Q: The target is the NTF2-related export protein from Coccoidea, with this sequence: MFSNRKDQVAANKLESSHELSLAEEFVQVYFDKLDKQQYPTVSRLYLPDALLVWNGIATSGADKIQQFLSQLPPSSHTIMSIDSQRMQENASGNKSFLIQIGGVVRYKDYSSKQFFQTFFTTMTEGKYKITVDHYRCLGGTP

The starting minibinder is: MSALEQLRRLRKRFKEQFRQIMRMYTKQLEEALKEGDNERAKEIREAMKNLRRAFKSYKRVLDEIEREIREAQ

Predicted structure:
Amino acid sequence: MFSNRKDQVAANKLESSHELSLAEEFVQVYFDKLDKQQYPTVSRLYLPDALLVWNGIATSGADKIQQFLSQLPPSSHTIMSIDSQRMQENASGNKSFLIQIGGVVRYKDYSSKQFFQTFFTTMTEGKYKITVDHYRCLGGTP
Amino acid sequence: MSALEQLRRLRKRFKEQFRQIMRMYTKQLEEALKEGDNERAKEIREAMKNLRRAFKSYKRVLDEIEREIREAQ
């Protein structure tokens, strides 16, 4: 009983730390590919029927999201904060995560702007996929 | 399917998920209290508090996204 409780607490902490590390890795990959204009690679991080809301402009579908992102000026994102909130789903193994990001973005030929982004994700077969992506930058849009 | 309908379905899914997990914690809390396991009960109450906070955050973000879509139309 007693060692089981300590082992369970340690196991829960290890699982939470691992999931946070995966979320941080996902975010780094996302912006690395986006800021390198590798739009097909970015598109594959979205589920086929995902929703992007970019400064209030809604785009549905991974292919349409790819087209939308490719029309934006080149960007450089600096990540200053990442928070992840897990909601454990049922025994089917699907988990839902909310990943909240804050930082600064610079679009080519524009001044730097503060941005906030939220990924609604699901984890399937060990990989995060985006179901809803909410992006805002302060001070307007390119 | 419209962006607003996609958000409505996501909101419904989160509500059901929240209810399922909260029912699980409620059962586990009842078991811990019956066994006199006060440390486990404390851990479960903290988890429930965190889940309520997470669900409130999810709802607030979804409300913000919906408002932005409507204002852009």
């Amino acid at each position: 009983m007693f060692s089981n409780r300590k082992d369970q607490v340690a196991a829960n902490k290890l699982e939470s730390s691992h999931e946070l590390s995966l979320a941080e890795e996902f975010v780094q990959v996302y912006f690395d590919k986006l800021d390198k204009q590798q739009y097909p690679t970015v598109s594959r991080l979205y589920l086929p029927d995902a929703l992007l809301v970019w400064n209030g402009i809604a785009t549905s579908g991974a292919d349409k999201i790819q087209q939308f992102l490719s029309q934006l000026p080149p960007s450089s994102h600096t990540i200053m904060s990442i928070d992840s909130q897990r909601m454990q789903e049922n025994a089917s193994g699907n988990k839902s995560f909310l990943i909240q990001i804050g930082g600064v973005v610079r679009y080519k030929d524009y001044s730097s702007k503060q941005f906030f982004q939220t990924f609604f994700t699901t984890m399937t077969e060990g990989k995060y996929k985006i179901t809803v992506d909410h992006y805002r930058c302060l001070g307007g849009t390119p | 399917m419209s962006a607003l309908e996609q958000l409505r379905r996501l909101r419904k899914r989160f509500k059901e998920q929240f209810r399922q997990i909260m029912r699980m914690y409620t059962k586990q809390l009842e078991e811990a209290l019956k066994e006199g396991d006060n440390e486990r009960a404390k851990e479960i109450r903290e988890a429930m508090k965190n889940l309520r906070r997470a669900f409130k955050s999810y709802k607030r973000v979804l409300d913000e996204i919906e408002r932005e879509i409507r204002e852009a139309q």

A: All structures and effects on binding here come from computational prediction, not measurement.

Q: What do Leu51→Asn, Ala54→Val and Ser57→Met do together in the binder's second helix?

A: Predicted binding is stronger, and this variant becomes the reference. The starting design has no reliable placement on the target. Now Val54 rests against target Arg86 and Met87, Met57 meets target Gln85 and Leu98, and Asn51 grazes target Gln88. The added nonpolar surface may help seat the helix, though no single mutation can be credited.

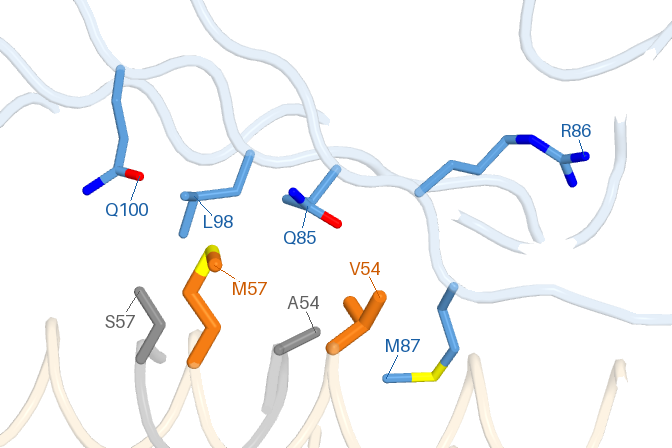
Ser57→Met and Ala54→Val near target Gln85, Met87 and Leu98, with old side chains gray, new ones orange and target residues blue. These views use one predicted model apiece and draw its polar contacts as dashes; the text counts only contacts that most of the models share.

Q: What about Tyr58→Asp in the same helix?

A: It is predicted to impair binding severely. Tyr58 lies against target Leu98 and Phe120, whereas the aspartate variant finds no dependable pose. A short, charged side chain probably suits this hydrophobic patch badly.

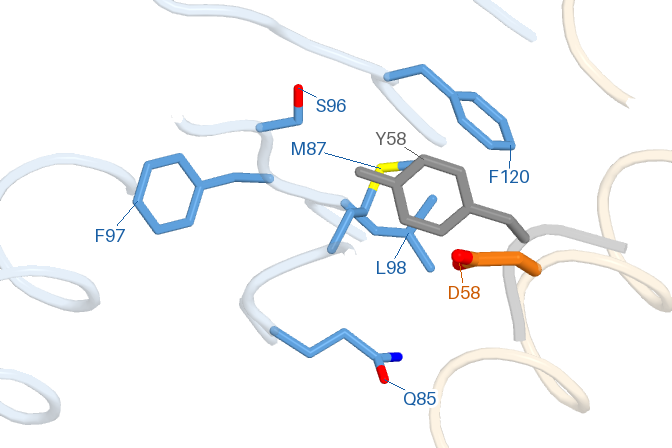
Tyr58→Asp near target Met87, Leu98 and Phe120.

Q: And Val54→Arg, Met57→Gln and Ile65→Leu combined?

A: This variant underperforms badly in silico. It cannot be placed reliably, so the contacts of Val54 and Met57 are in doubt, as are those of Ile65 with target Val53 and His134. Making two packing residues polar is a plausible cause, but the reshaped side chain at 65 could also contribute.

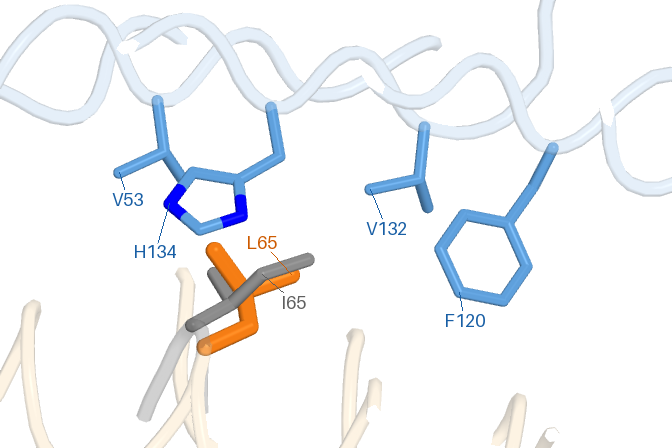
Ile65→Leu near target Val53, Phe120, Val132 and His134.

Q: How does Glu68→Lys fare, near the end of that helix?

A: Predicted binding is much weaker. Glu68 hydrogen-bonds to target His134 and forms a salt bridge with target Arg136. Lysine would bring a positive charge toward that arginine, which may explain why no convincing pose remains.

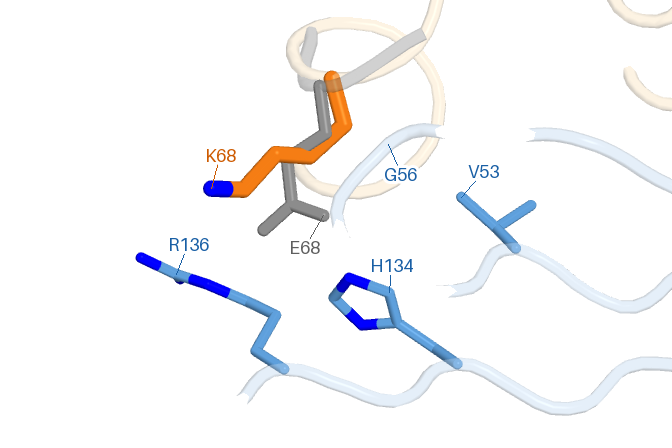
Glu68→Lys, overlaid on the reference's pose, near target His134 and Arg136.

Q: What happens with Met48→Ile?

A: Predicted binding is essentially unchanged. Neither side chain at this second-helix position makes lasting contact with the target, and the reference keeps methionine.

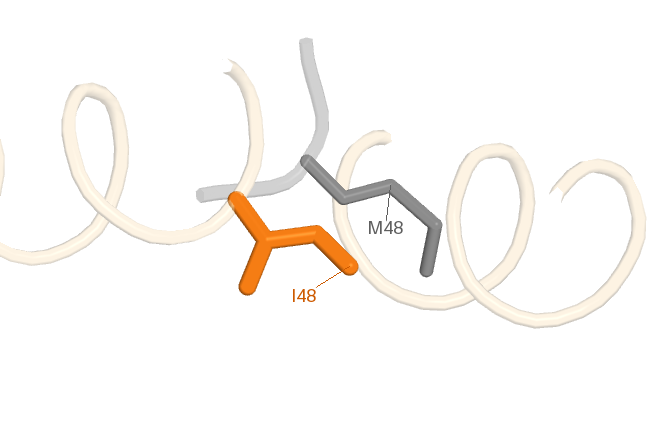
Met48→Ile, with no target residue close enough to show.

Q: And Gln17→Glu, in the first helix?

A: Predicted binding is greatly improved, making this the new reference. Neither residue touches the target consistently, although neighboring binder Phe18 gains contact with target Met87. The new charge might influence how the helix sits, but the contacts do not explain so large a gain.

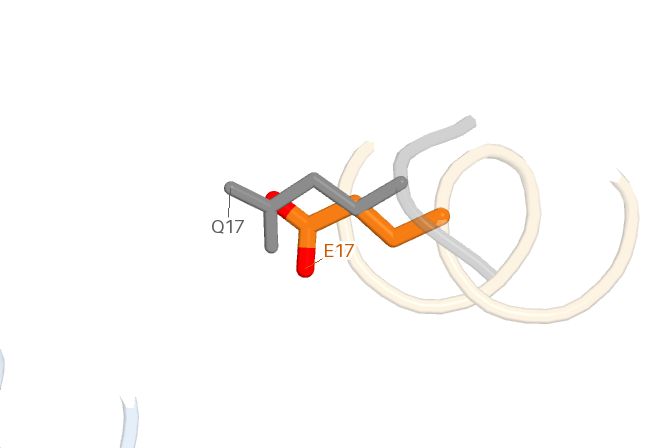
Gln17→Glu, with no target residue within drawing range.

Q: What comes of Leu7→Met and Tyr25→Val in the first helix, together with Val54→Tyr?

A: The variant is a poorer predicted binder. Met7 preserves the contact with target Leu51, and Tyr54 reaches target Gln85 and Leu98 as well as valine's partners. However, Tyr25 lies along the target's Gln88–Asn90 loop and hydrogen-bonds to its backbone, while Val25 only brushes it. Losing that reach and hydroxyl may be costly, though the mutations' effects cannot be separated.

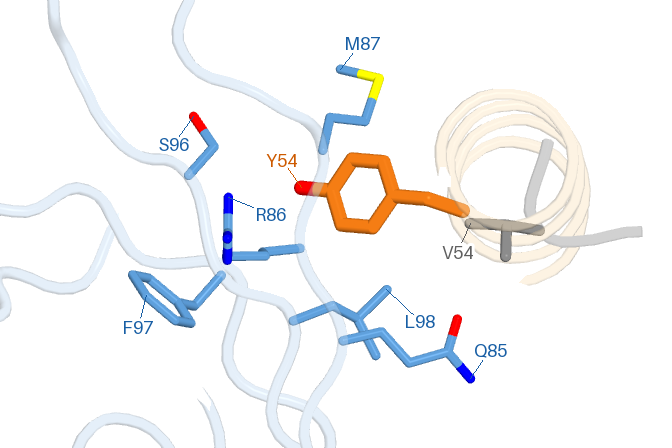
Val54→Tyr near target Gln85, Arg86, Met87 and Leu98.

Q: What does Gln28→Leu do?

A: Predicted binding stays about level, and the reference stands. A hydrogen bond from the first helix to target Asn90 gives way to packing against the same residue, so that bond appears dispensable.

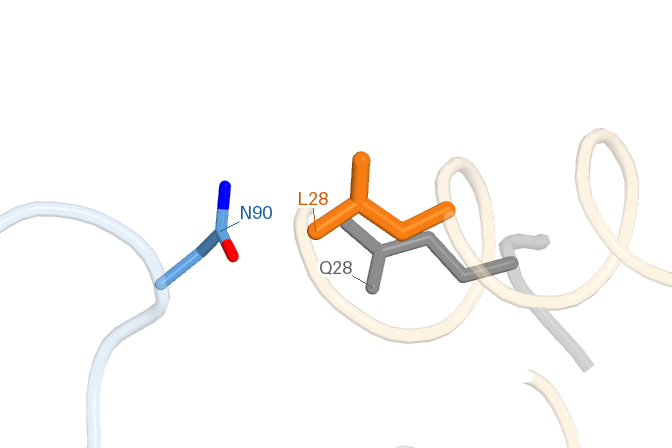
Gln28→Leu beside target Asn90.

Q: What about Val54→Trp alone?

A: Predicted binding is sharply reduced. Valine sits against target Arg86 and Met87, but tryptophan only skims target Gln85 and Arg86. Binder Tyr25 and Ala47 also lose their packing against target Gln88. The bulky ring probably fits poorly and shifts the binder.

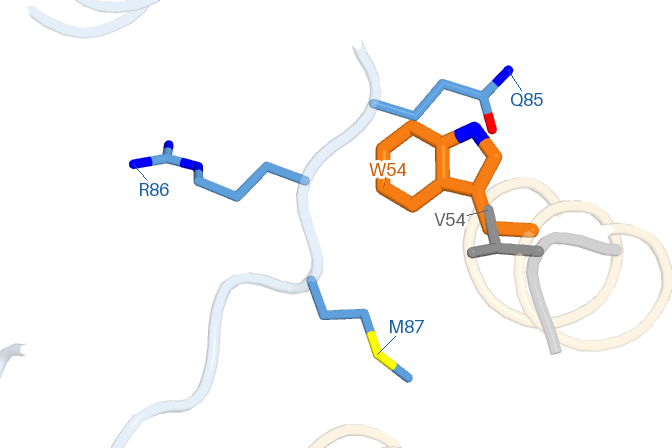
Val54→Trp near target Gln85, Arg86 and Met87.

Q: And Phe18→Tyr?

A: There is little change in predicted binding, so phenylalanine stays. Both rings meet target Met87 from the first helix, and the hydroxyl adds no evident interaction.

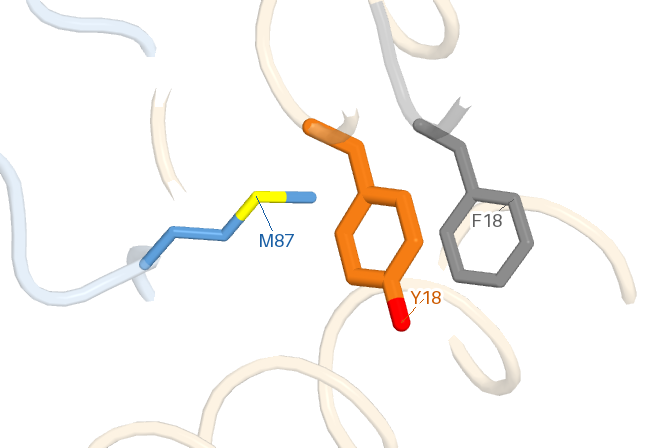
Phe18→Tyr beside target Met87.

Q: How does Asn50→Gln compare?

A: It performs about like the reference in silico and is not kept. Asn50 grazes target Arg86 and Gln88, while the longer glutamine hydrogen-bonds to Gln88. That gain may be offset as binder Ala47 loses contact with target Gln88 and binder Arg53 loses its hydrogen bond to target Gln85.

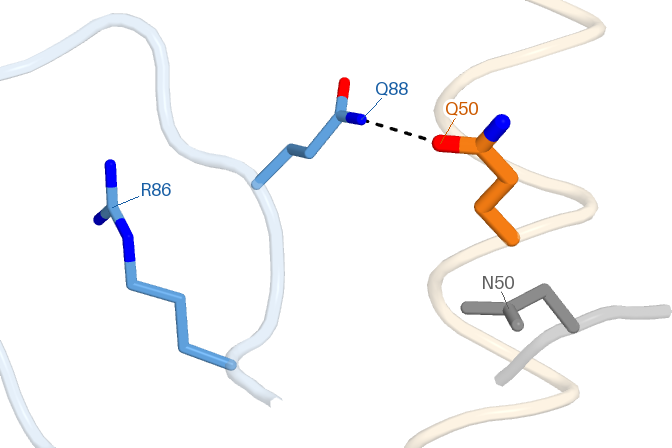
Asn50→Gln near target Arg86 and Gln88.

Q: What follows from Asn50→His, Tyr58→Thr and Ile69→His, all in the second helix?

A: Together they are predicted to impair binding greatly. His50 and His69 hydrogen-bond to the backbone of target Arg86 and Gly56, respectively, but Ile69's packing on target Val53 disappears. Tyr58 spans target Met87, Leu98 and Phe120, whereas Thr58 reaches only Phe120. The new bonds may not repay the lost nonpolar surface, though no one mutation can be blamed.

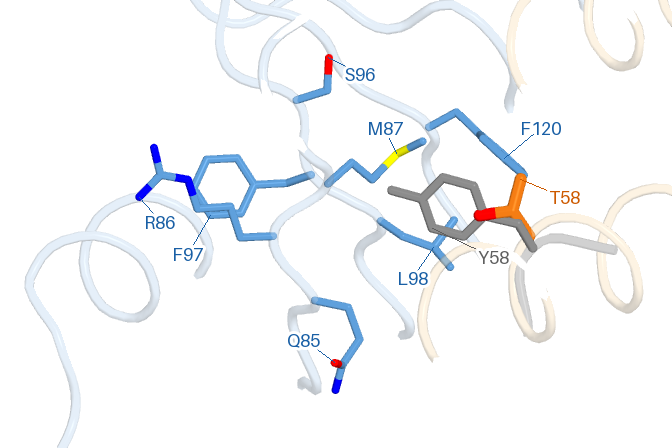
Tyr58→Thr near target Met87, Leu98 and Phe120.

Q: And Met24→Gln in the first helix?

A: Predicted binding holds roughly steady, and methionine remains. It touches target Asn90 and glutamine has no persistent partner, suggesting that this contact contributes little.

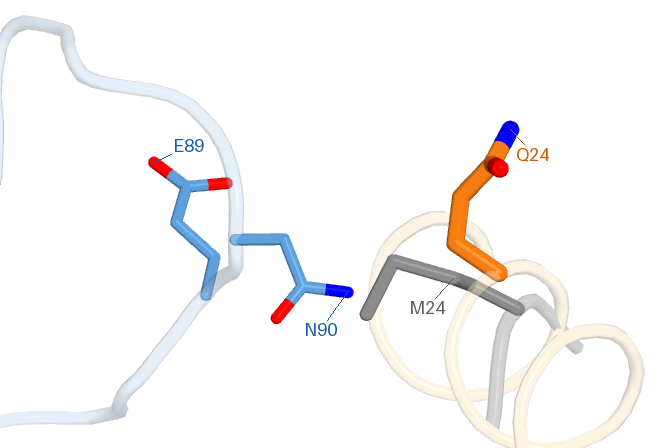
Met24→Gln near target Glu89 and Asn90.

Q: What about Leu7→Met, Val54→Ser and Ala72→Arg together?

A: Predicted binding is weaker. Met7 again meets target Leu51, and Arg72, at the binder's tip, adds a hydrogen bond to the backbone of target Asn55. Ser54 makes only glancing contact where valine packs, and binder Tyr25 loses its bond to the target Gln88 backbone. Serine may be too small and polar here, but it is not tested alone.

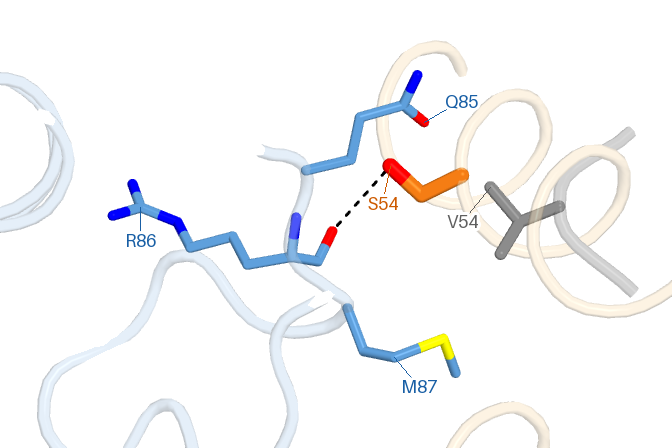
Val54→Ser near target Gln85, Arg86 and Met87.

Q: What does Tyr58→Glu do?

A: It gives a far poorer predicted binder. Glutamate keeps tyrosine's contact with target Met87 but loses target Leu98 and Phe120, while binder Phe18 and Ile21 come away from target Met87. As with aspartate, a carboxylate seems ill suited to these nonpolar neighbors.

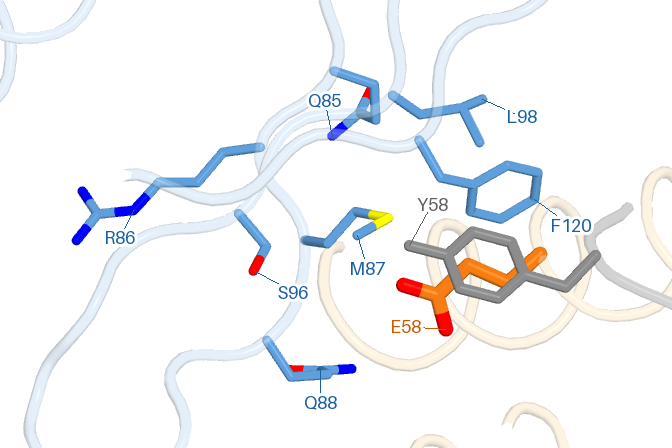
Tyr58→Glu near target Met87, Leu98 and Phe120.

Q: And Ile21→Tyr?

A: Predicted binding is about the same, so isoleucine stays. Either side chain lies against target Met87 and Glu89 from the first helix. Some contacts elsewhere lapse, including binder Glu68's salt bridge to target Arg136, with no clear net cost.

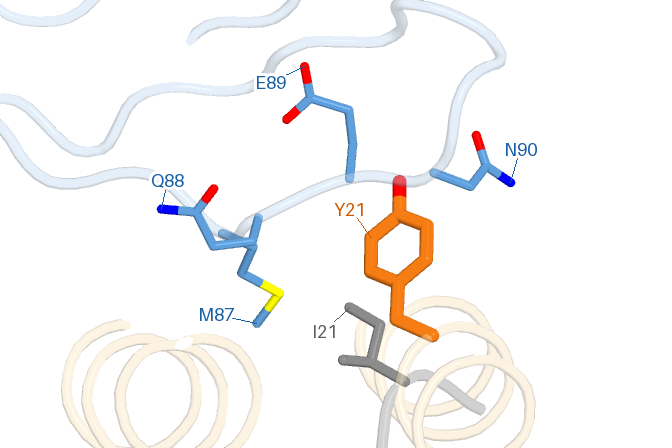
Ile21→Tyr near target Met87, Gln88 and Glu89.

Q: How does Leu7→Gln fare on its own?

A: Predicted binding is much reduced. Leucine packs against target Leu51, which the polar glutamine scarcely reaches, and distant contacts with target Gln85 and Gln88 also vanish. This hydrophobic pairing probably holds down the start of the first helix.

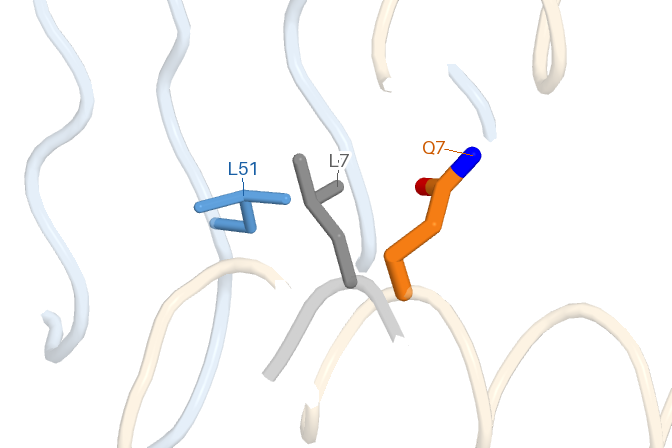
Leu7→Gln beside target Leu51.

Q: And Leu7→Arg?

A: It underperforms by a wide margin in silico. Arginine makes only slight contact with target Leu51, and binder Ala3 loses that partner too. Its long, charged side chain appears to be no substitute for leucine's nonpolar surface.

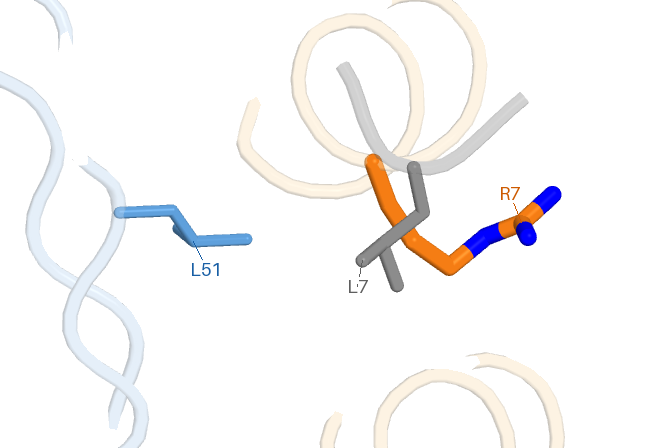
Leu7→Arg beside target Leu51.

Q: What happens with Tyr58→Met?

A: This variant outperforms the reference in silico and replaces it. Of tyrosine's partners, methionine keeps only target Phe120. The first helix also shifts its contacts: binder Gln6 and Leu10 take over target Leu51 from Ala3 and Leu7, and binder Phe14 replaces Leu10 at target Val132. Threonine also reaches only Phe120, so that contact alone explains little. A long, flexible, nonpolar side chain may let both helices settle better.

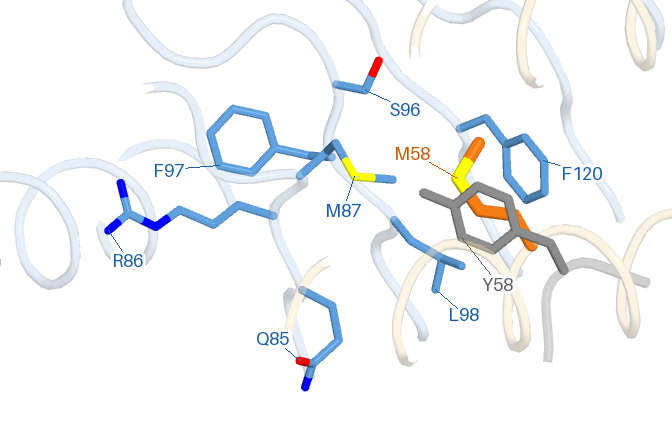
Tyr58→Met near target Met87, Leu98 and Phe120.

Q: Which design is best overall?

A: The one carrying Gln17→Glu, Leu51→Asn, Ala54→Val, Ser57→Met and Tyr58→Met. Its predicted binding is far stronger than the starting design's, and its interface is modelled with confidence. Its sequence is: MSALEQLRRLRKRFKEEFRQIMRMYTKQLEEALKEGDNERAKEIREAMKNNRRVFKMMKRVLDEIEREIREAQ

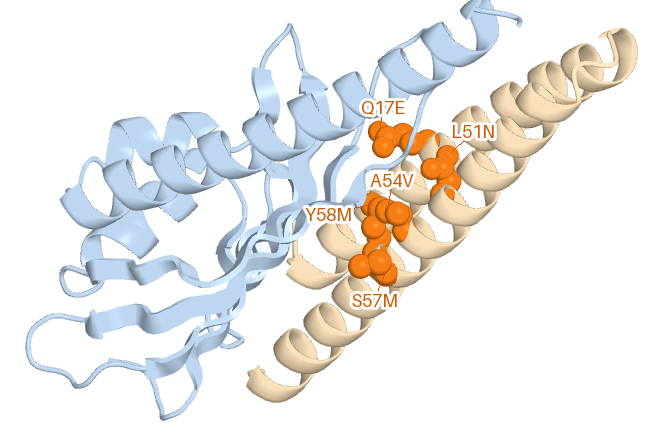
The final complex, with the target pale blue, the binder pale orange and side chains that differ from the start as orange spheres.

Q: What does this target want from a binder?

A: The predictions favor nonpolar side chains laid across its strands. Binder Met57 covers target Leu98; binder Phe14, Met58, Val61 and Leu62 gather around target Phe120; and binder Ile65 meets target Val53, though several of these are never varied alone. Position 58 does best with methionine and badly with acids. At 54, against target Gln85 and Met87, compact valine is favored: tryptophan fares badly, and variants containing arginine, tyrosine or serine there also fall behind.

At the edges, the predictions favor hydrophobic cover for target Leu51, with leucine rather than glutamine or arginine at binder position 7, although Gln6 and Leu10 make that contact in the final model. They also support keeping Tyr25 and Asn51, which hydrogen-bond to the target Gln88 backbone, and Glu17, whose benefit remains unexplained. Near target His134 and Arg136, they favor acidic residues, as at binder Glu64 and Glu68, and disfavor lysine at 68.

Binder positions 18, 21, 24, 28, 48 and 50 tolerate the substitutions tried. An extra hydrogen bond does not by itself improve predicted binding, so the main things to avoid are trading away nonpolar packing, adding excess bulk at 54 and placing charge against the hydrophobic patches.